# Antibody Fv variants against the methyltransferase UbiE

The target is the ubiquinone/menaquinone biosynthesis C-methyltransferase UbiE from Actinomycetes.

Target sequence: MQADAGALPFADGSFDLACSAYGALPFVADPVQVLREVRRVLRPGGRFVFSVTHPIRWAFPDEPGPEGLSVAASYFDRTPYVEQDEQGRAVYVEHHRTLGDRVRDVVAAGLRLVDLVEPEWPAWNSQEWGGWSPLRGNLIPGTAIFVCVRDQ

Starting Fv, with VH and VL each numbered sequentially: VH: QVQLVQSGAEVKKPGASVKVSCKASGYDFTYNFIHWVRQAPGQGLEWMGYIFPYNGFTKYHQNFKDRVTMTRDTSISTAYMELSRLRSDDTAVYYCARMPWRPYLGPFFFYWGQGTTVTVSS VL: DIVMSQSPSSLSASVGDRVTITCKSSQSLLYGMFGKNLLAWYQQKPGKSPKLLIYWASTRASGVPDRFSGSGSGTDFTLTISSLQPEDFATYYCQQSMYTITFGQGTKLEIK

Predicted structure:
């Protein structure tokens, strides 16, 4: 079964809490519609908590060393990142939204943002893979967590 | 479209060196890791190391550290792997593989070259 | 290096069968900050380069049929083929990416 995050297979007011950890929002062209569907399935007073890779990382190469701290692209360039297969068909599309874009999307969907958390790199974490390293993590945020409430 | 096209098969004597090329197209070569993985006949996959083309930074597996050199030429989007002091047990297919630079894709090999057969025999 | 152990080393099955291949790592592949496992599965047909099937332990790569699924977390992982097809004759490898890269020794799947 193929499910569109913009049309969730649940009744209105079905949940008190919804969570998405690094989920669908970066991969859809219309994140406001996804957020509206999440709102629809929450009860009044219900909460939605979601995390994404921090938008600031769009401007940097995904490299764990010092070169991953050099700006290589515009934070304001919203051209999607596209990977293609051997036939030229798009097989991965990631849409950039600035931090401000994400806040406006939450508001436009009729949710209230109650907190935005940017976790600091934990002192115990010495792991390094792809663009995740103590060097970069101590200097630029890796994750943005949005805490939202449906009021009505 | 993403492609990795490798140089042709090589036959070498023990003690010689081989240099395999991997030409990339269809993506930004500069900011994507290129890894090298080999496979001896009838055996599994063995990771050799990587290069980050932007600055030429390399990391080699301990088993190859003394004999392998990975380089690149960004002007022609090509990575190279050179293995020296060849032994008969270096007979293998050598692959280049691309690791995309997006965190959501993770450190995995979405694209592989076609492989280069290197035969080391006396 | 993290050691990756696959089971079984080889397997014969009939078209339509459900096939399960397991992979165990010598230490946890769960990256706690993401809540995701640094594990992938590859298919390799004779004479061909490996093809990514599953990444993040359970995410199917683009173009991979839905009969392939991955599951597990931490140290124990499973690749399942729900209804084996003739084109699934291949060798399957798991791979970890936590610090260095290591592969399981492979599982050769033969169709009866």
């Amino acid at each position: 079964m193929q499910a569109d995050a913009g049309a969730l297979p649940f009744a209105d007011g079905s949940f008190d809490l919804a969570c998405s950890a690094y989920g669908a929002l970066p991969f859809v062209a219309d994140p406001v519609q996804v957020l509206r569907e999440v709102r629809r399935v929450l009860r009044p007073g219900g909460r939605f908590v979601f995390s994404v890779t921090h938008p600031i990382r769009w401007a940097f190469p995904d490299e764990p060393g010092p070169e991953g701290l050099s700006v290589a692209a515009s934070y304001f360039d919203r051209t999607p990142y596209v990977e293609q297969d051997e036939q030229g068909r798009a097989v991965y599309v990631e849409h950039h939204r600035t931090l401000g874009d994400r806040v406006r999307d939450v508001v436009a969907a009729g949710l209230r943002l109650v907190d935005l958390v940017e976790p600091e790199w934990p002192a115990w974490n010495s792991q390094e893979w792809g663009g995740w390293s103590p060097l970069r993590g101590n200097l630029i945020p890796g994750t943005a967590i949005f805490v939202c409430v449906r009021d009505q | 479209q993403v492609q990795l096209v490798q140089s042709g098969a090589e036959v070498k004597k023990p003690g010689a060196s081989v240099k395999v090329s991997c030409k990339a197209s269809g993506y930004d070569f500069t900011y994507n890791f290129i890894h090298w993985v080999r496979q001896a006949p009838g055996q599994g996959l063995e990771w050799m190391g990587y290069i980050f083309p932007y600055n030429g930074f390399t990391k080699y597996h301990q088993n190859f550290k003394d004999r392998v050199t990975m380089t690149r030429d960004t002007s022609i989007s090509t990575a190279y792997m050179e293995l020296s002091r060849l032994r008969s047990d270096d007979t293998a297919v050598y692959y280049c593989a691309r690791m995309p630079w997006r965190p959501y894709l993770g450190p995995f090999f979405f694209y592989w070259g076609q492989g280069t057969t290197v035969t080391v025999s006396s | 290096d993290i050691v990756m152990s696959q089971s079984p080393s080889s397997l014969s099955a009939s078209v339509g069968d459900r096939v399960t291949i397991t992979c165990k790592s010598s230490q946890s592949l769960l990256y706690g900050m993401f809540g995701k496992n640094l594990l992938a599965w590859y298919q390799q047909k004779p004479g061909k380069s490996p093809k990514l099937l599953i990444y993040w332990a359970s995410t199917r790569a683009s173009g991979v049929p839905d009969r392939f699924s991955g599951s597990g977390s931490g140290t124990d992982f499973t690749l399942t083929i729900s209804s084996l097809q003739p084109e699934d004759f291949a060798t399957y490898y798991c791979q970890q990416s936590m610090y260095t890269i290591t592969f399981g020794q492979g599982t050769k799947l033969e169709i009866k």

All structures and effects described here come from computational prediction, not measurement.

## Histidine in place of VH Asn32, arginine in place of VH Trp101

The candidate with histidine and arginine is a far better predicted binder than the start and becomes the working design. VH His32 hydrogen-bonds to target Tyr81, which the asparagine only grazes. VH Arg101 gives up the tryptophan's contacts with target Phe60, Pro61 and Asp62 to lie against Tyr81 and bond to it through the binder backbone. Nearby, VH Tyr50 gains a hydrogen bond to target Glu63. Closer engagement of Tyr81 may explain the gain, though neither edit is tested alone.

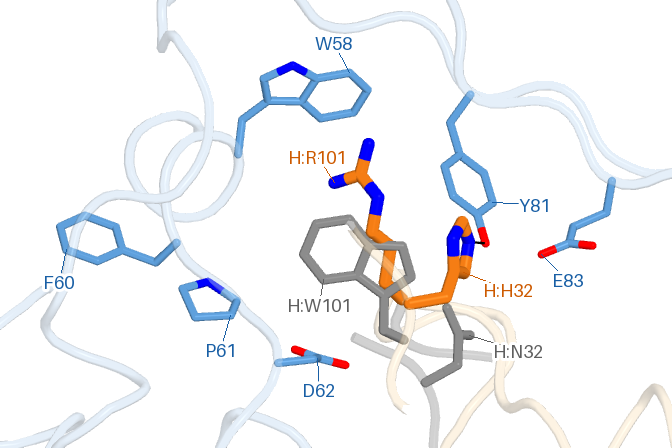
Histidine in place of VH Asn32 and arginine in place of VH Trp101, with old side chains gray, new ones orange and target residues, including Pro61 and Tyr81, blue. Each close-up shows one of several predicted models, with close polar atoms joined by dashes; a bond that most other predictions lack is treated as absent in the text.

## Threonine in place of VH Tyr54

Threonine here is predicted to be neutral, and the working design keeps tyrosine. The ring rests against target Ala72, whereas threonine makes no lasting contact, so this loop contact appears dispensable.

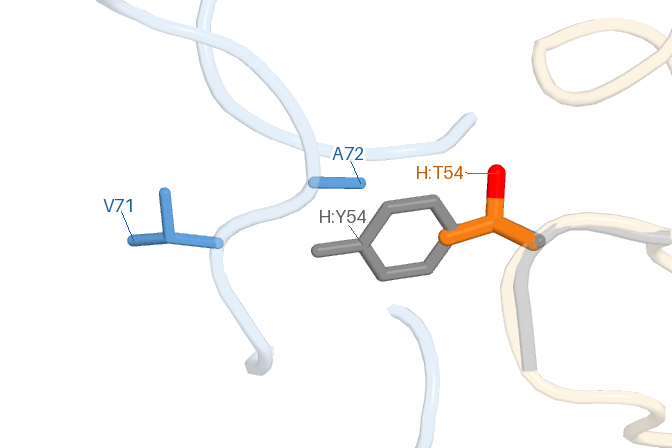
Threonine in place of VH Tyr54, near target Val71 and Ala72.

## Valine in place of VH Tyr54, glutamate in place of VH Tyr111

Together, valine and glutamate are predicted to destabilize the complex severely, and both are dropped. VH Val54 loses contact with target Ala72. VH Tyr111 hydrogen-bonds to target Glu83 and the Gln84 backbone; glutamate forfeits both bonds and brings a negative charge close to Glu83. Repulsion is a plausible cause, although the two edits are not separated.

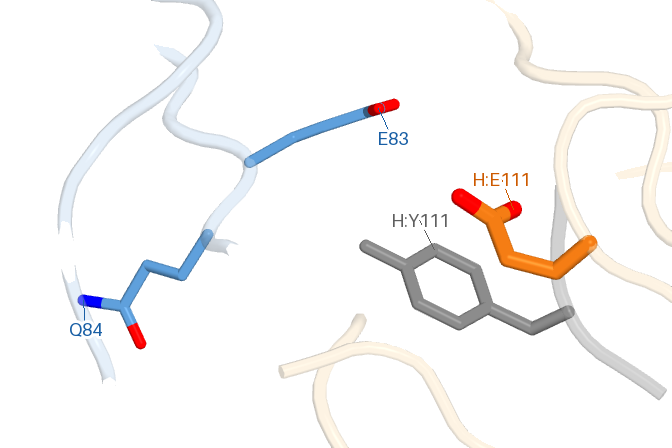
Glutamate in place of VH Tyr111, with target Glu83 and Gln84.

## Phenylalanine in place of VH Arg102

Phenylalanine at this CDR-H3 position is predicted to be beneficial and is carried forward. It keeps the arginine's contacts with target Trp58 and Tyr81 but loses the salt bridge to Glu94, while VH Tyr104 gains contact with target Pro26. The salt bridge may not repay the cost of confining a long, charged side chain among aromatic residues.

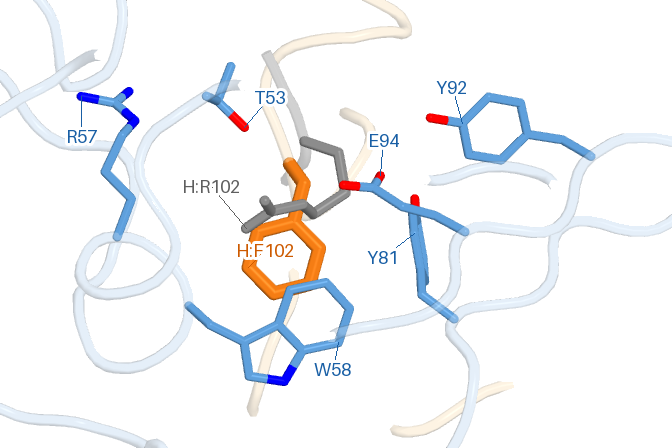
Phenylalanine in place of VH Arg102, with target Trp58, Tyr81 and Glu94.

## Isoleucine in place of VL Gly32

The isoleucine edit in CDR-L1 is predicted to be neutral and is not kept. Glycine only brushes target Gln127, while isoleucine contacts Trp124 and Gln127 and bonds to the latter through its own backbone. The added contacts bring no evident advantage.

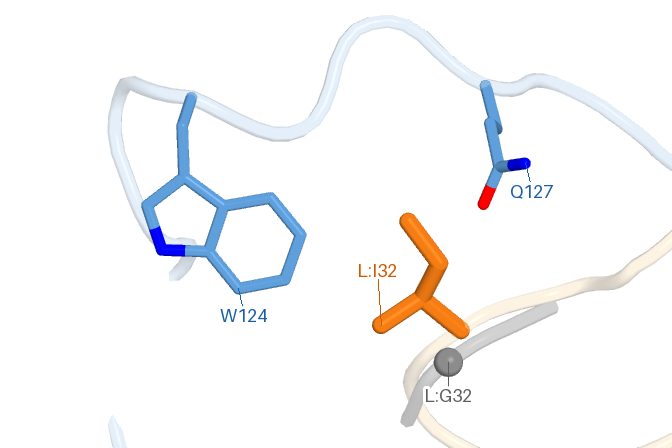
Isoleucine in place of VL Gly32, beside target Trp124 and Gln127.

## Lysine in place of VH Phe33

Lysine in CDR-H1 leaves predicted binding about the same, so phenylalanine stays. The ring lies along target Pro61, Asp62 and Glu63; lysine instead forms a salt bridge with Glu63 and a hydrogen bond to the Asp62 backbone. Polar bonding and ring packing seem to be an even trade on this acidic loop.

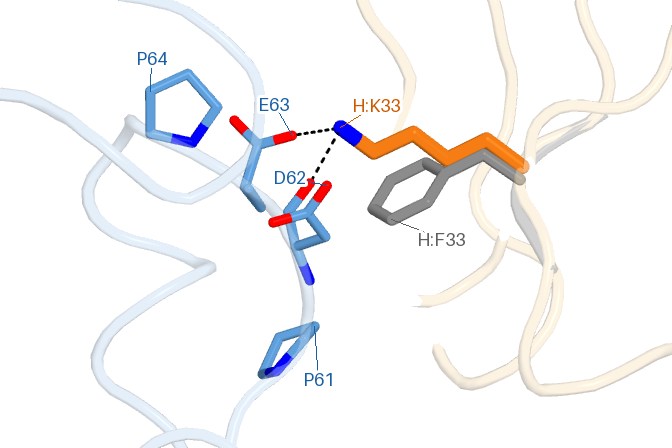
Lysine in place of VH Phe33, with target Pro61, Asp62 and Glu63.

## Valine in place of VL Tyr31

Valine is predicted to stabilize the complex and joins the working design. The CDR-L1 tyrosine touches target Gln127, Trp129 and Trp132, whereas valine retains only Trp129. The contacts do not explain the improvement, though a compact side chain may fit more easily against this tryptophan-rich loop.

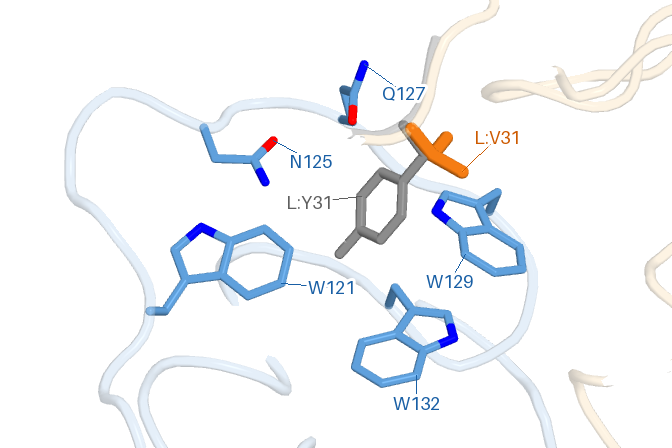
Valine in place of VL Tyr31, with target Gln127, Trp129 and Trp132.

## Glycine in place of VH Phe102

The glycine candidate is a better predicted binder and becomes the working design. The ring's contacts with target Trp58 and Tyr81 disappear, and the glycine backbone hydrogen-bonds to target Asp62. VH Arg101 now lies against target Trp58 and bonds to its backbone, and VH Pro103 reaches target Thr53. Glycine's small size and flexibility probably let its neighbours settle closer, which would matter more than either earlier side chain's own contacts.

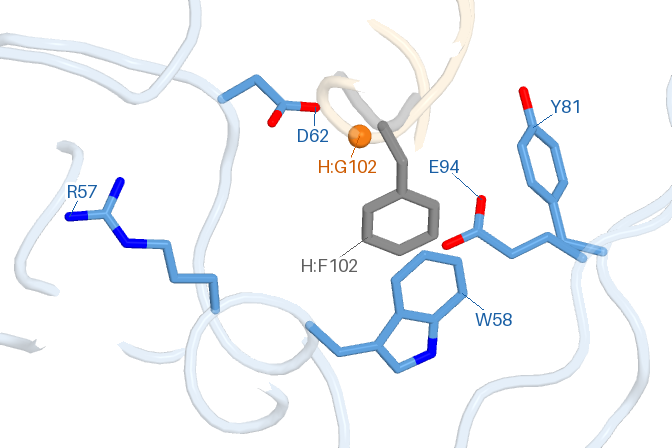
Glycine in place of VH Phe102, with target Trp58, Asp62 and Tyr81.

## Leucine in place of VH Tyr54

Leucine is predicted to be harmless but offers no gain and is not adopted. It contacts target Ala72 as tyrosine does. Taken with the threonine result, this suggests a permissive CDR-H2 position.

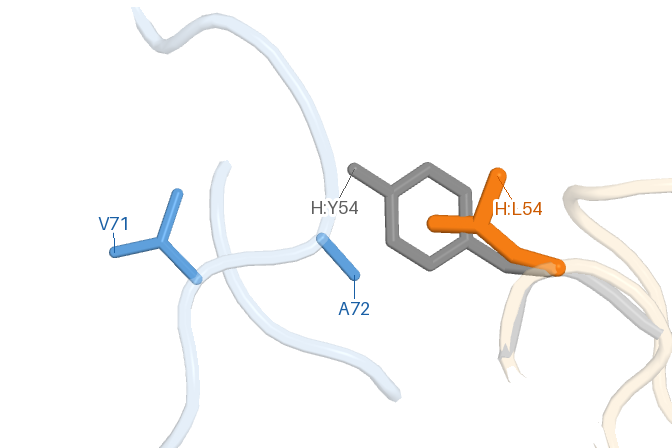
Leucine in place of VH Tyr54, near target Val71 and Ala72.

## Alanine in place of VL Ser62

The predicted effect of alanine in CDR-L2 is neutral, and serine remains. Both residues sit against Val91 on a target strand, so the serine hydroxyl seems to contribute little.

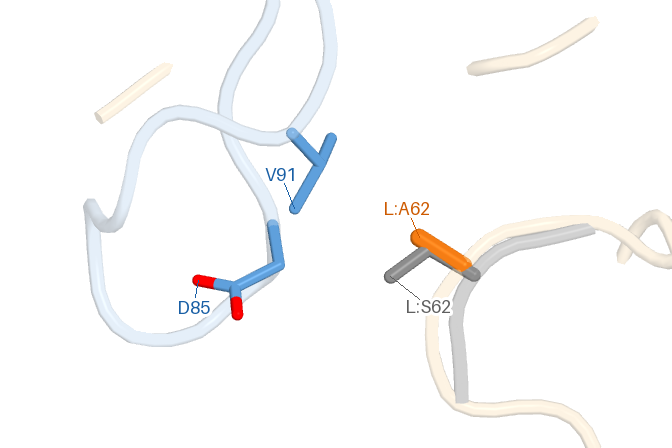
Alanine in place of VL Ser62, with target Asp85 and Val91.

## Arginine in place of VH Phe57, isoleucine in place of VH Pro100

The arginine and isoleucine pair is predicted to be harmful and is discarded. VH Arg57 forms a salt bridge with target Glu67 but loses the phenylalanine's contact with Glu63. VH Ile100 presses against target Tyr81 and Glu83, which proline only skims, while VH Pro103 loses target Trp129. Removing the rigid proline may alter the shape of CDR-H3, but either edit could be responsible.

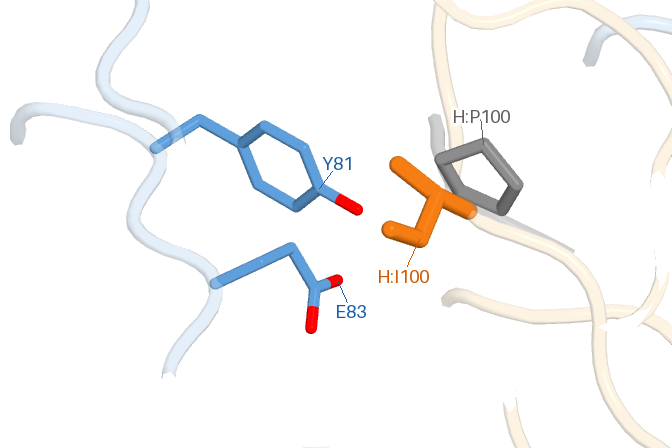
Isoleucine in place of VH Pro100, beside target Tyr81 and Glu83.

## Tryptophan in place of VH Leu105

Tryptophan gives a poorer predicted binder, so leucine is retained. The larger side chain keeps the contact with target Tyr92 and adds Glu83, but VH Pro103 again parts from target Trp129. The extra bulk may displace the tip of CDR-H3.

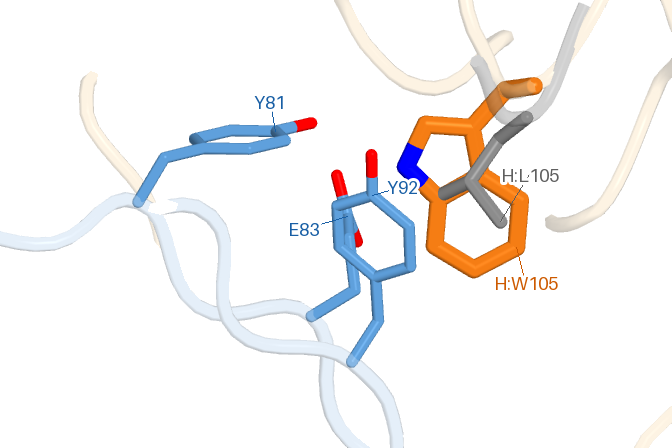
Tryptophan in place of VH Leu105, with target Tyr81, Glu83 and Tyr92.

## Histidine in place of VH Arg98, lysine in place of VH Tyr111

Histidine and lysine at the base of CDR-H3 are predicted to be strongly deleterious, and neither is kept. VH His98 trades the arginine's salt bridge with target Glu83 for a hydrogen bond to Tyr81. VH Lys111 loses the bond to the target Gln84 backbone and finds no stable partner. VH Arg101 also lets go of target Tyr81. The penalty may reflect a looser hold on this whole strand and cannot be assigned to one edit.

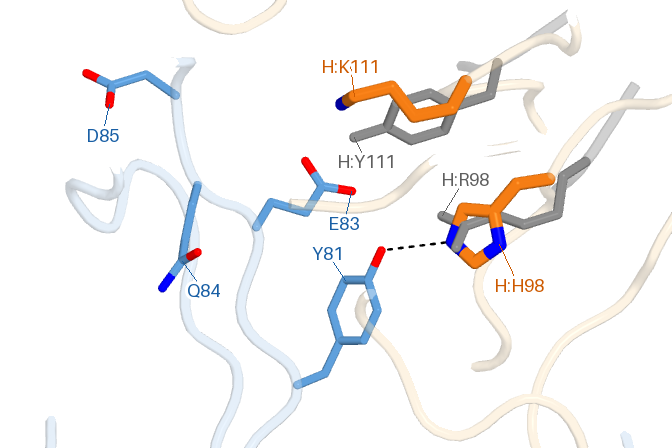
Histidine in place of VH Arg98 and lysine in place of VH Tyr111, with target Tyr81, Glu83 and Gln84.

## Phenylalanine in place of both VH Tyr54 and VL Met33

The two phenylalanines are predicted to be neutral together, leaving the working design unchanged. VH Phe54 preserves the contact with target Ala72. VL Phe33 touches target Tyr22 and Trp132, as methionine does, and adds Trp129. Methionine appears to cover this aromatic patch adequately.

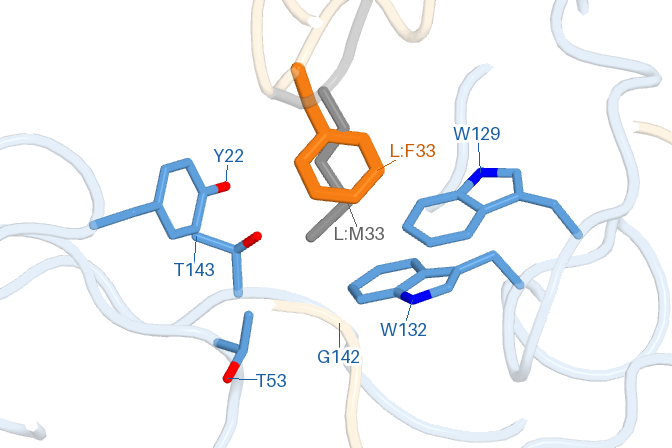
Phenylalanine in place of VL Met33, with target Tyr22, Trp129 and Trp132.

## Leucine in place of VH Tyr111, alanine in place of VL Val31

With leucine and alanine, predicted binding is about the same, and neither edit is carried forward. VH Leu111 loses the hydrogen bond to the target Gln84 backbone, while VL Ala31 still touches target Trp129. New contacts, including VH Val2 with target Gln84 and VL Gly32 with target Gln127, may compensate. Loss of the VH Tyr111 bond alone therefore seems unlikely to explain the large penalties in the candidates with a charge there.

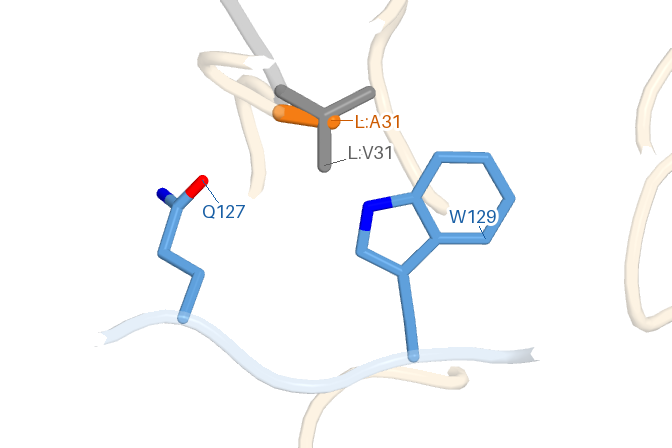
Alanine in place of VL Val31, near target Gln127 and Trp129.

## Valine in place of VH Phe52

Valine in CDR-H2 is predicted to destabilize the complex, and phenylalanine stays. The ring spans target Pro61 and Ala72, whereas valine holds neither, probably because it is too short. Across the interface, VL Tyr99 also loses contacts with target Ser126 and Gln127.

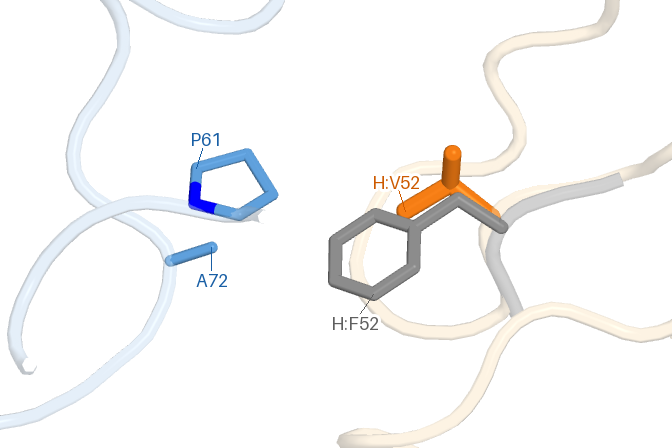
Valine in place of VH Phe52, with target Pro61 and Ala72.

## The final design

The best design overall carries histidine in place of VH Asn32, arginine in place of VH Trp101, glycine in place of VH Arg102 and valine in place of VL Tyr31. It is a far better predicted binder than the start, and its interface is modelled with confidence.

Final sequence: VH: QVQLVQSGAEVKKPGASVKVSCKASGYDFTYHFIHWVRQAPGQGLEWMGYIFPYNGFTKYHQNFKDRVTMTRDTSISTAYMELSRLRSDDTAVYYCARMPRGPYLGPFFFYWGQGTTVTVSS VL: DIVMSQSPSSLSASVGDRVTITCKSSQSLLVGMFGKNLLAWYQQKPGKSPKLLIYWASTRASGVPDRFSGSGSGTDFTLTISSLQPEDFATYYCQQSMYTITFGQGTKLEIK

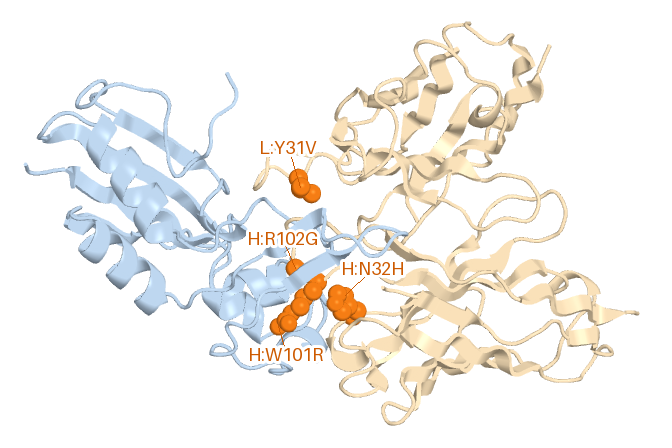
The final complex, with the target pale blue, the binder pale orange and side chains that differ from the start as orange spheres.

## What the predictions favor for this target

CDR-H3 carries the centre of the modelled interface. The predictions favor VH His32 and Arg101 as a pair around target Tyr81, glycine at VH 102, and leucine over tryptophan at VH 105. VH Arg98 supplies a positive partner for target Glu83. VH Tyr104 lies among target Tyr22, Pro26 and Phe27 and bonds to Thr53, although no candidate tests it.

Around this centre, they favor a large ring at VH 52 and a small nonpolar residue at VL 31 against target Trp129. VH 33, VH 54, VL 32, VL 33 and VL 62 tolerate the alternatives tried.

Besides shrinking VH Phe52 or enlarging VH Leu105, the changes to avoid are a charge at VH 111 and replacement of VH Phe57, Arg98 or Pro100, though these latter cautions rest on paired edits. Extra contacts and salt bridges do not reliably improve predicted binding, and at VH 102 and VL 31 a smaller residue does better than the original.